The target was a single-stranded DNA-binding protein from the Terrabacteria group.

Target sequence: MAVRGLNKVFLIGNLGADPEMRYTPSGRAVTTFRLAVSRTWKDPNTGEQQQDTQWFRVVAWAQLAEICNRYLSRGRQVFVEGRLQTRSWEGQDGTRRYVTEVVAQDVVLLGAAPAVAEELPAIDLGVPPEEGLEEEEELPF

Starting binder sequence: QLYYDNPADLLLKKLKKFEKEVKKFLDENGASEEDKEEAKKIFKKAFKLMKKAVEKGQSVPFVLQLPLPPSSGGVGPSSLIPFRYYFNYYQ

Backbone model:
């Protein structure tokens, strides 16, 4: 019997845009936001700075959704504790489509770090990818 | 709680609590002592990086890949927890 697993995500990063809150047909609050998680390092051979940015879609439900929508904003640095969840649905063309999200269990607003670009002149967090995504229109929630 | 006076302490407590959960998971699933030791090394590195990143106000992605025994007549679904480990460093 005992199906046992571990599913835990810890992220520290900056919001790429303001969070978006909506309600499901059953009336449950849901807030989503995109979190930029970056690393930089110096190439030991050339001295050039290198940067990599990963984007995560974070989903918060119910009371946490309302808190995130009220207190978070573009550029804010947060810690997120949660789990990965992959959802699927059938697209208009009949294929299975998948999205992997971080379902937040806790969100902690870290200090008053500046907005994404103000203090990182040569190391931007990158362009938030949500401008090219159609996730809200294709996702079942 | 969204705000903390010393977020480093809170975040390290959360990581330590999760380390206890991983140790329990490994014990309950019969992980070898080698696998348990590798997990300790991974958490030691994660503690260092999280502490440093919080002190510098930097992003801290990390991925923890747990050592699993080879599939030798396993039962039930796989239970691997994906963590991401990124080396973030502002200069």
């Amino acid at each position: 019997m005992a199906v046992r697993g571990l599913n835990k995500v810890f992220l520290i990063g900056n919001l790429g845009a303001d969070p978006e809150m909506r309600y499901t047909p059953s009336g449950r609050a849901v807030t989503t936001f995109r979190l930029a998680v970056s690393r930089t390092w110096k190439d030991p051979n050339t001295g050039e700075q290198q940067q990599d940015t990963q984007w995560f879609r974070v989903v918060a439900w119910a009371q946490l959704a309302e808190i995130c929508n009220r207190y978070l904003s573009r550029g804010r640095q947060v810690f997120v504790e949660g789990r990965l969840q992959t959802r699927s649905w059938e697209g208009q063309d009949g294929t299975r489509r998948y999205v992997t999200e971080v379902v937040a269990q806790d969100v902690v607003l870290l200090g008053a770090a500046p907005a994404v670009a103000e203090e990182l002149p040569a190391i931007d967090l990158g362009v938030p990818p949500e401008e090219g995504l159609e996730e809200e229109e294709e996702l079942p929630f | 709680q969204l705000y903390y006076d010393n977020p480093a302490d809170l975040l390290l407590k959360k990581l330590k609590k999760f380390e206890k959960e991983v140790k329990k998971f490994l014990d309950e699933n019969g992980a070898s002592e080698e696998d348990k030791e590798e997990a300790k090394k991974i958490f030691k590195k994660a503690f260092k990086l999280m502490k440093k990143a919080v002190e510098k106000g930097q992003s801290v992605p990390f991925v923890l890949q747990l050592p699993l025994p080879p599939s030798s007549g396993g039962v039930g679904p796989s239970s691997l927890i994906p963590f991401r480990y990124y080396f973030n460093y502002y200069q």

All complexes described here were computer models, and the binding outcomes drawn from them are predictions, not measurements.

The first trial made the mutation L10Y in the binder's first helix, and it ranked higher than the start, becoming the baseline. The starting design had not settled into a reliable pose, whereas Y10 hydrogen-bonded to target D106 and lay against target V108. Tyrosine offers both a nonpolar ring and a hydroxyl, which plausibly suited a hydrophobic side chain with a carboxylate nearby.

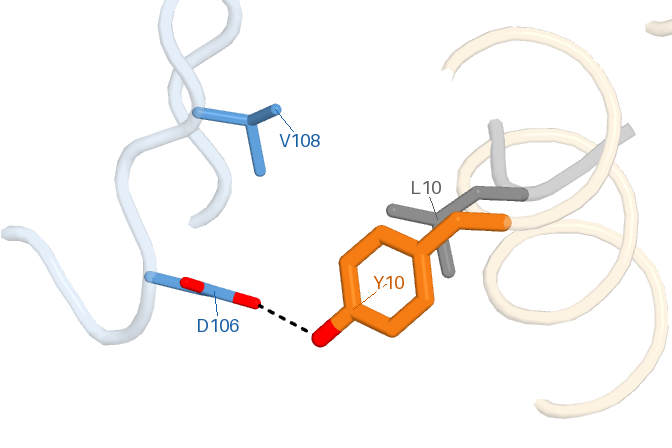
L10Y beside target D106 and V108, with the old side chain in gray, the new one in orange and target residues in blue. Here and below, any dashes link polar atoms that lie close in one sampled model; the description keeps to bonds found in a majority of the models.

Trial 2 combined L11R, K14I and F18Y in the same helix and ranked far lower. In the baseline, binder L11 had rested on target F79 and V108, K14 had formed salt bridges with target E81 and D106, and F18 had met target K8 and F10. The variant could not be placed with confidence. Putting a charge on a hydrophobic patch and removing one from an acidic patch were both plausible costs, but their effects could not be separated.

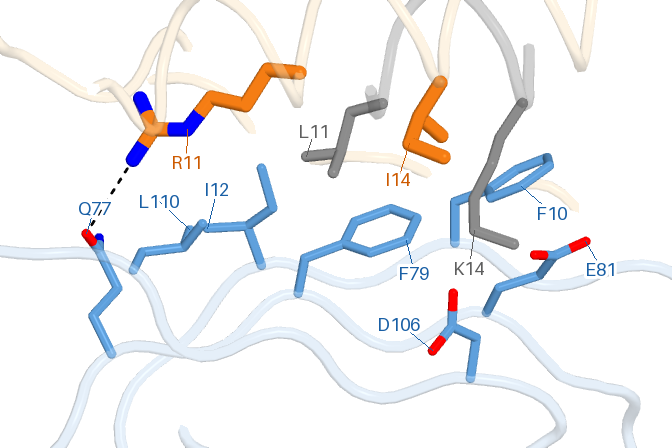
K14I and L11R among target residues including F79, E81 and D106.

In trial 3, F18K alone was far inferior by the score. The binder's ring had packed against target K8 and F10, and without it the model again found no dependable pose. Lysine probably failed twice over, giving up aromatic surface and bringing a positive charge toward the target's own lysine.

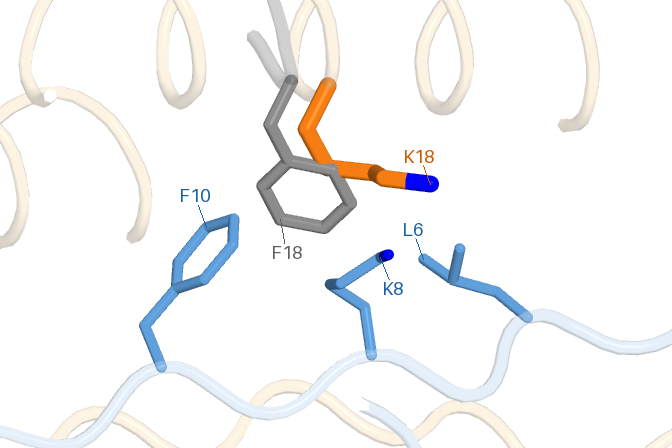
F18K near target L6, K8 and F10.

Trial 4, L2A, ranked lower. From the binder's N-terminal loop, L2 had reached target I67, Y71, V107 and L109, and its backbone had hydrogen-bonded to that of L109. Alanine only grazed target V107 and V108, and binder Y4 lost contact with V108. The leucine appeared to anchor the loop in a hydrophobic site that a methyl group could not fill.

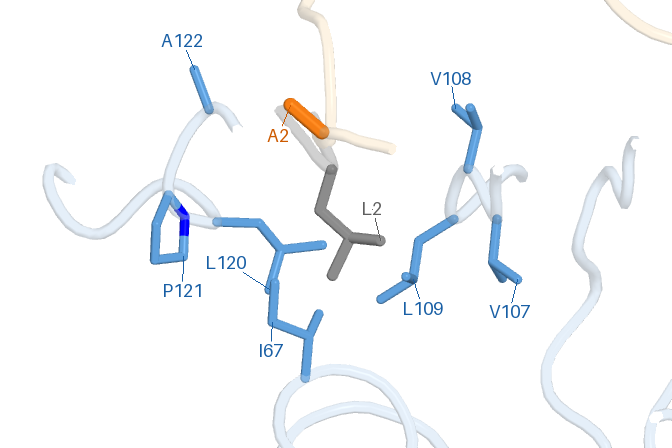
L2A with target residues including I67, V107, V108 and L109.

The loop mutation P67Q ranked higher in trial 5 and joined the baseline. Neither proline nor glutamine kept a lasting contact with the target, so the contacts did not explain the gain.

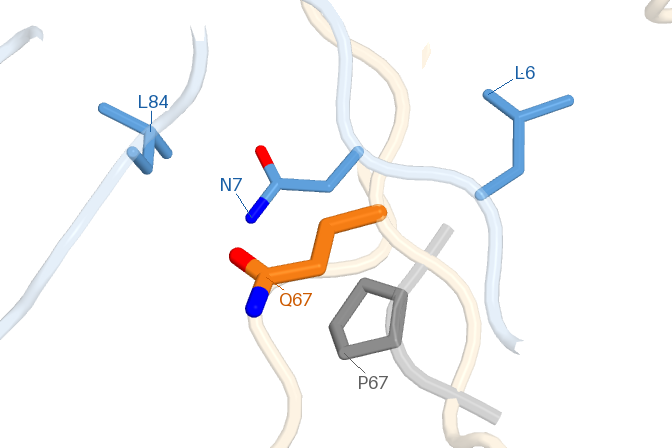
P67Q near target L6, N7 and L84.

Trial 6 introduced F83N in a binder loop, proved superior by the score and was retained. Neither side chain engaged the target steadily, but V63, in the binder's first strand, gained a contact with target L84. Any benefit was presumably indirect.

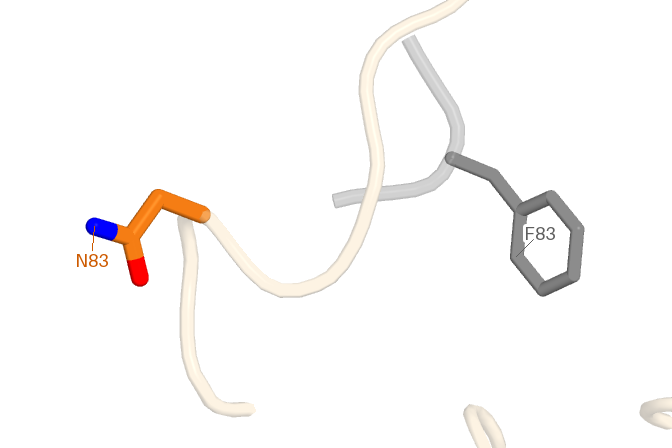
F83N, with the old binder laid onto the new pose and no target residue close enough to draw.

Y3D, E21P and F62L together ranked far lower in trial 7. Binder Y3 had lain on target L109, which aspartate scarcely reached. Position 21 exchanged target L6 for the C-terminal F141, binder F25 did likewise, and binder S59 lost its hydrogen bond to the backbone of target S38. L62 preserved both the packing and the backbone hydrogen bond with target F10. A proline within the first helix may have distorted it, though the loss could not be assigned to one mutation.

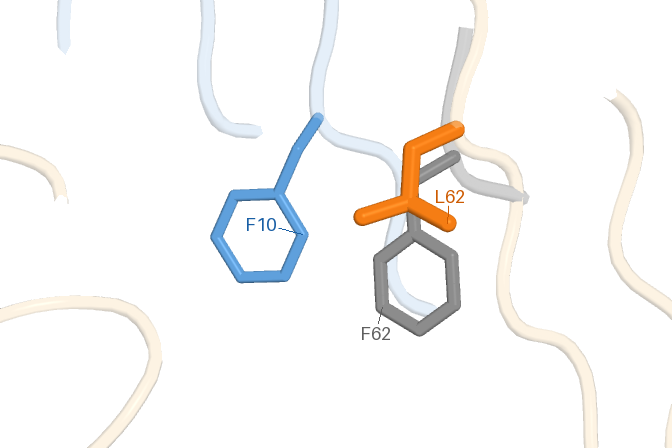
F62L beside target F10.

Trial 8 paired L11I with I81Y; the variant ranked higher, and both were carried forward. Binder L11 had touched target F79, V108 and L110, while isoleucine kept only F79. Loop position 81 had no persistent target contact before or after. The contacts therefore offered no clear reason for the improvement, although position 11 remained hydrophobic.

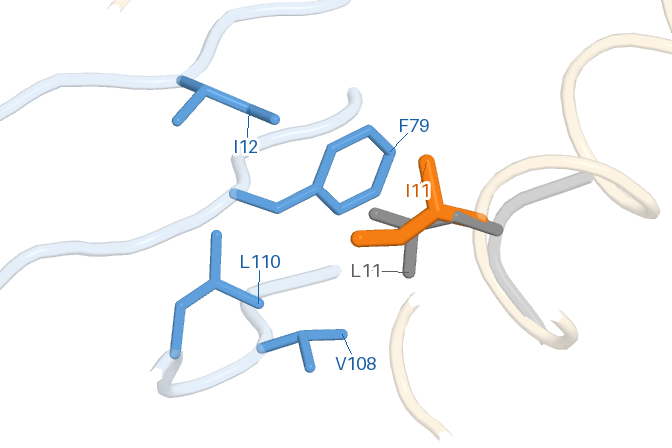
L11I among target I12, F79, V108 and L110.

In trial 9, F25A, F62Y and V63L gave a design that was far inferior by the score. Binder F25 had covered target R4, G5 and L6, whereas alanine only brushed L6. The pose shifted: Y62 lost the packing and backbone hydrogen bond that phenylalanine had made with target F10, and position 63 moved from target V9 and L84 to L11. Both the helix and the strand had thus lost their original footing, with no single mutation identifiable as the cause.

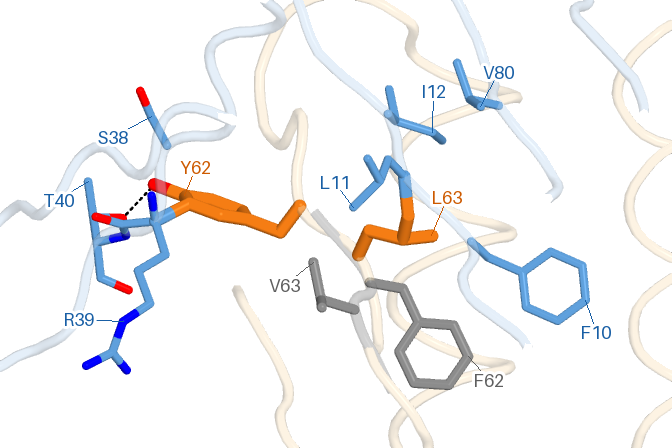
V63L and F62Y near target residues including F10, L11 and I12, with the old binder laid onto the new pose.

S59V, in the loop leading into the binder's first strand, ranked far lower in trial 10. Serine had sat against target V37 and S38; valine instead met target I12 and L110, with a backbone hydrogen bond to Q77. Backbone pairing with target I12 passed from binder V60 to F62, so the strand had slipped by two residues. A small polar residue here probably helped set the register, while a hydrophobic one favored a different alignment.

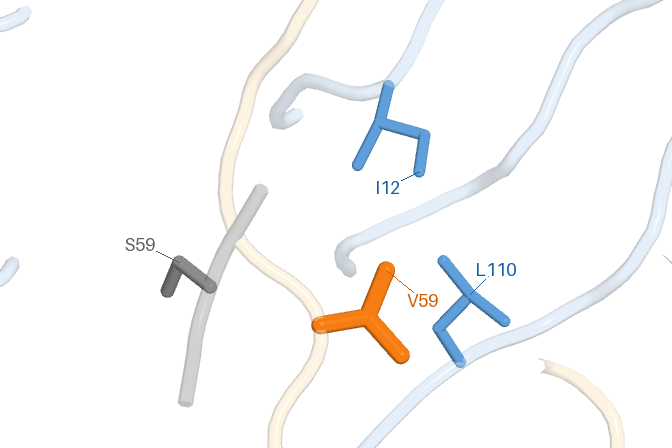
S59V near target I12 and L110, with the old binder laid onto the new pose.

Trial 11, L15S, also ranked far below the baseline. Leucine had packed from the first helix onto target F10, but serine made no sustained contact, and binder V63 came away from target L84. A short polar side chain was likely a poor cover for the target's aromatic ring.

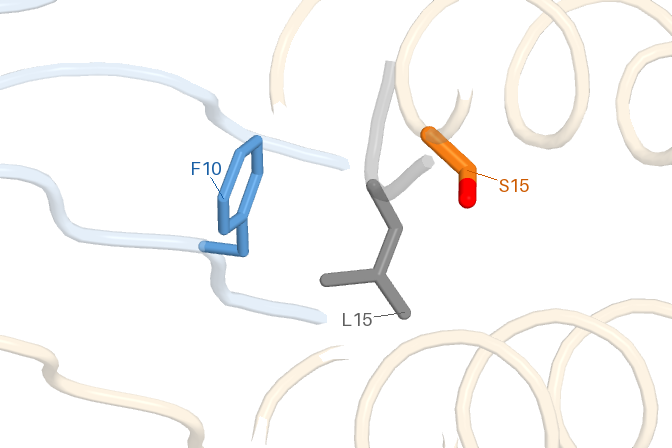
L15S beside target F10.

The mutation V22A was inferior by the score in trial 12. Farther along the same helix, binder V22 had rested on target L6, which alanine hardly reached. The loss of that modest hydrophobic contact was the likely cost.

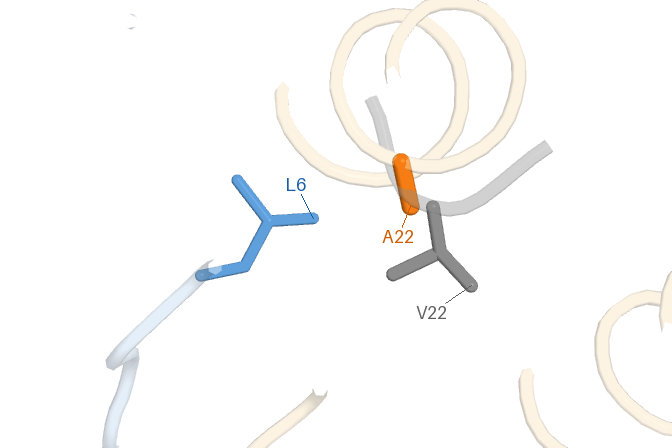
V22A beside target L6.

Trial 13 made Q91S at the binder's C-terminus and ranked about level with the baseline, so glutamine stayed. A hydrogen bond from the backbone of Q91 to target R39 disappeared, and serine formed nothing stable in its place. That terminal interaction seemed to contribute little.

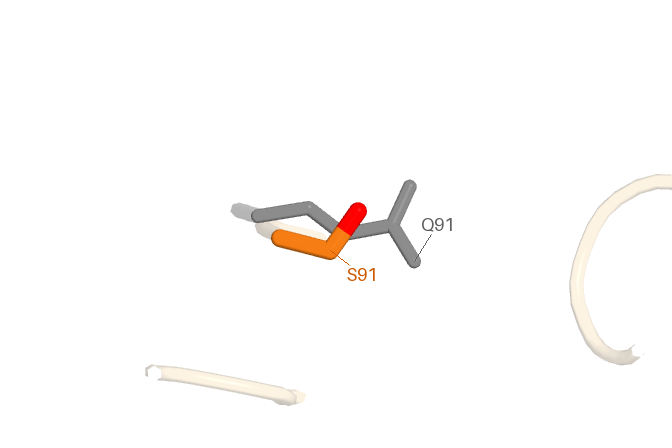
Q91S, with no target residue close enough to draw.

With Q67S, trial 14 left the ranking essentially unchanged, and the mutation was not kept. Binder Q67 had by then been skimming target R4 and G5, and serine skimmed R4. Since either polar residue served, the earlier gain at this position may have come from removing proline's constraint on the backbone.

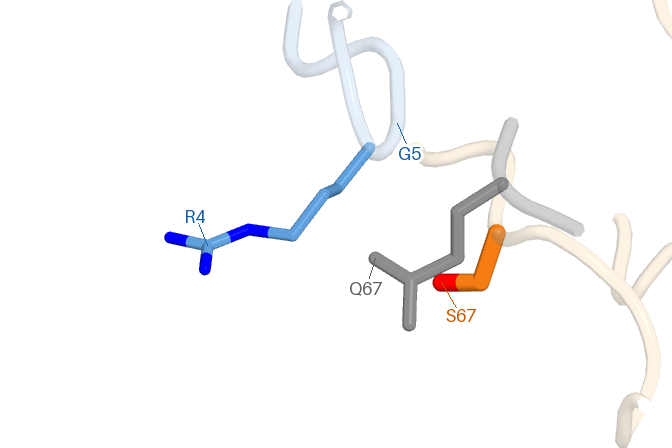
Q67S near target R4 and G5.

Trial 15 brought together Y4K, L15A and F62L and ranked far lower. Binder K4 still lay against target V108, as tyrosine had. A15 and L62, however, made only glancing contact with target F10, and position 62 lost its backbone hydrogen bond to that residue. Binder V63 also left target L84. Thinner coverage of F10 was a reasonable explanation, consistent with L15S, although the three mutations were not separated.

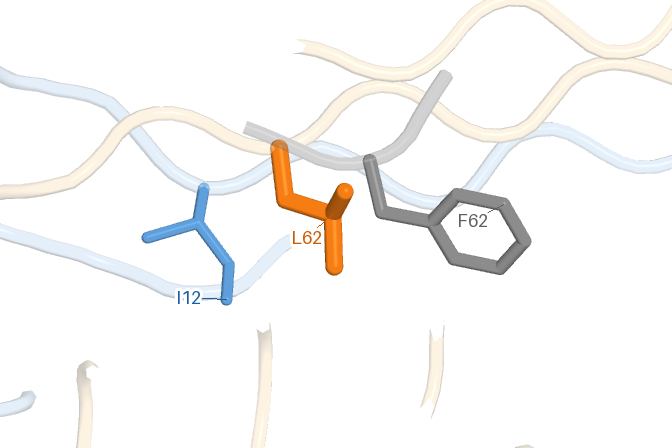
F62L near target I12, with the old binder laid onto the new pose.

In trial 16, the combination of F25L, P61N and F62L was inferior by the score. Binder L25 kept target L6 but gave up R4 and G5. Position 61 moved from target V37 and R39 to L11 and F56 and added a hydrogen bond to Q54, while L62 retained its interactions with target F10. Binder V63 lost target L84. The new hydrogen bond evidently did not offset the other changes, and the cost of F62L itself remained unknown.

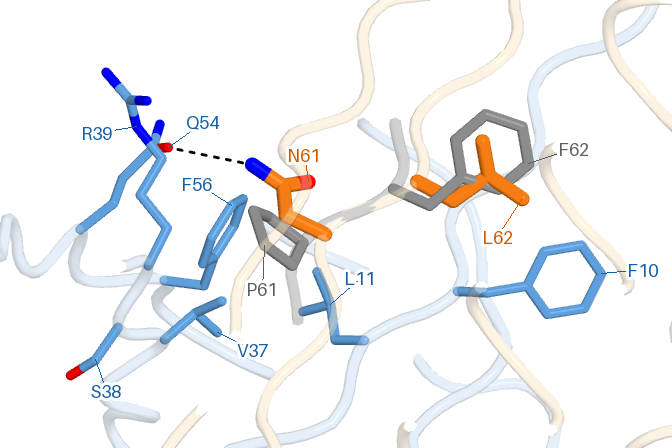
P61N and F62L among target residues including F10, V37, Q54 and F56.

M50F, L64V and L68P ranked higher in trial 17, and all three entered the baseline. In the binder's second helix, F50 occupied the same patch as methionine had, formed by target F10, I12 and F79, and nearby A53 gained contact with I12. V64 preserved the backbone hydrogen bond to target K8. Binder P68 packed against target V3, where leucine had only grazed R4, while binder G57 lost a hydrogen bond to target Q77. A rigid ring may have fitted the aromatic patch better, but the gain belonged to the set.

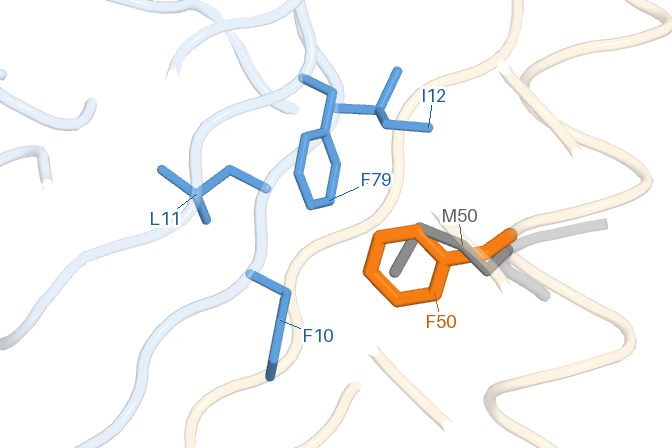
M50F with target F10, L11, I12 and F79.

Trial 18, with F50L and V60T, ranked far lower. Binder L50 kept target I12 but no longer reached F10 or F79. T60 maintained the backbone hydrogen bond with target I12, although binder S59 and P61 lost target V37 and F56, respectively. Leucine may have lacked the reach of methionine or phenylalanine, though the threonine could also have contributed.

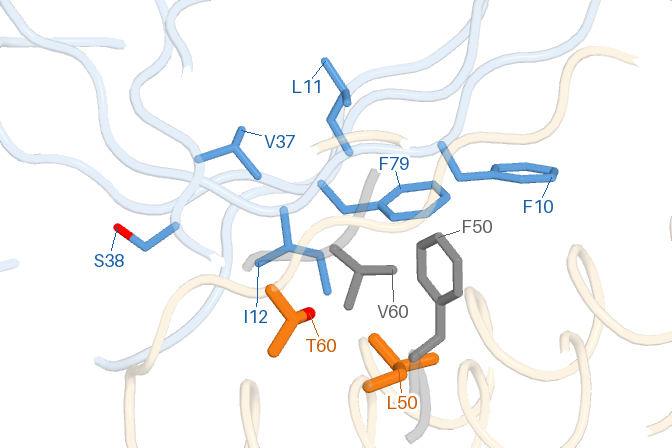
V60T and F50L among target residues including F10, I12, V37 and F79.

Trial 19 combined F50G with V63L and was far inferior by the score. Glycine surrendered all the packing of binder F50 on target F10, I12 and F79, whereas L63 met target V9 and L84 just as valine had. Binder S59 also lost its hydrogen bond to target S38, and P61 left target F56. The contacts pointed mainly to position 50, where glycine could also have destabilized the helix, but neither mutation was tested alone.

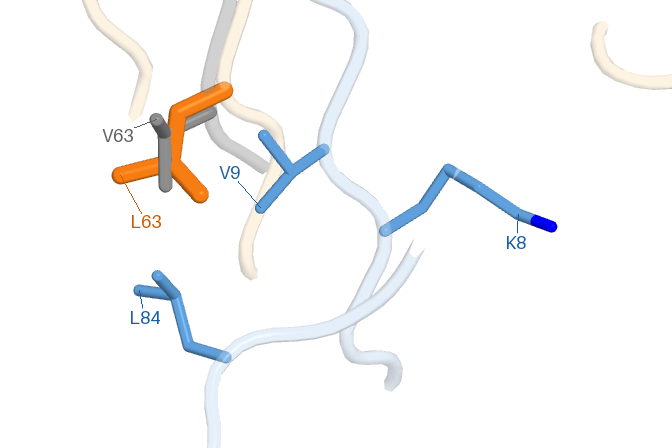
V63L with target K8, V9 and L84.

The best design overall was that of trial 17, carrying L10Y, L11I, M50F, L64V, P67Q, L68P, I81Y and F83N. It ranked far higher than the start, and its interface was predicted with confidence.

Final binder sequence: QLYYDNPADYILKKLKKFEKEVKKFLDENGASEEDKEEAKKIFKKAFKLFKKAVEKGQSVPFVVQLQPPPSSGGVGPSSLYPNRYYFNYYQ

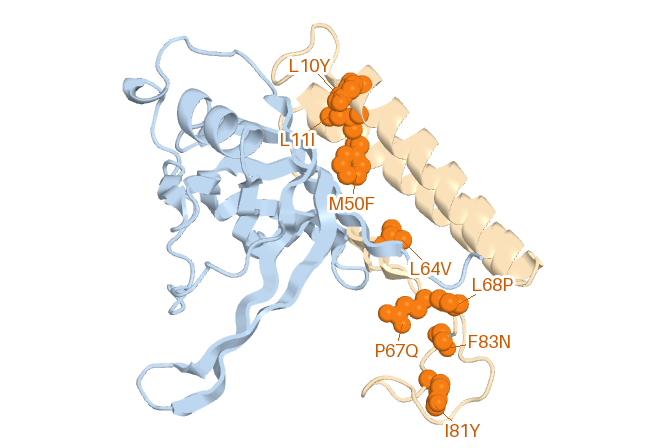
The final complex, with the target in pale blue, the binder in pale orange and side chains that differ from the start as orange spheres.

The predictions favored a binder that paired a strand with the target's sheet and covered the adjoining hydrophobic surface with helices. Binder V60, F62, V64 and L66 made backbone hydrogen bonds to target I12, F10, K8 and L6, respectively, with a small polar S59 apparently helping to hold the register. Target F10 was the center of the side-chain packing, surrounded by binder L15, F18, F50 and F62. The models preferred substantial hydrophobic residues at these positions, with the most direct evidence at 15 and 18; the preference for phenylalanine at 50 and 62 rested on combined mutations.

Around this core, the predictions favored a leucine-sized anchor at binder position 2 for target I67, Y71, V107 and L109, a hydrophobic residue at 11 for target F79, and nonpolar bulk at 22 and probably 25 near target L6. The target's acidic patch was matched by binder Y10, hydrogen-bonded to D106, and K14, salt-bridged to E81 and D106. Binder positions 67 and 91 accepted either glutamine or serine. The changes to avoid, by these models, were shrinking the hydrophobic anchors, placing a charge at 18 or a valine at 59 and, less certainly, removing the charge at 14 or putting proline at 21 in the first helix.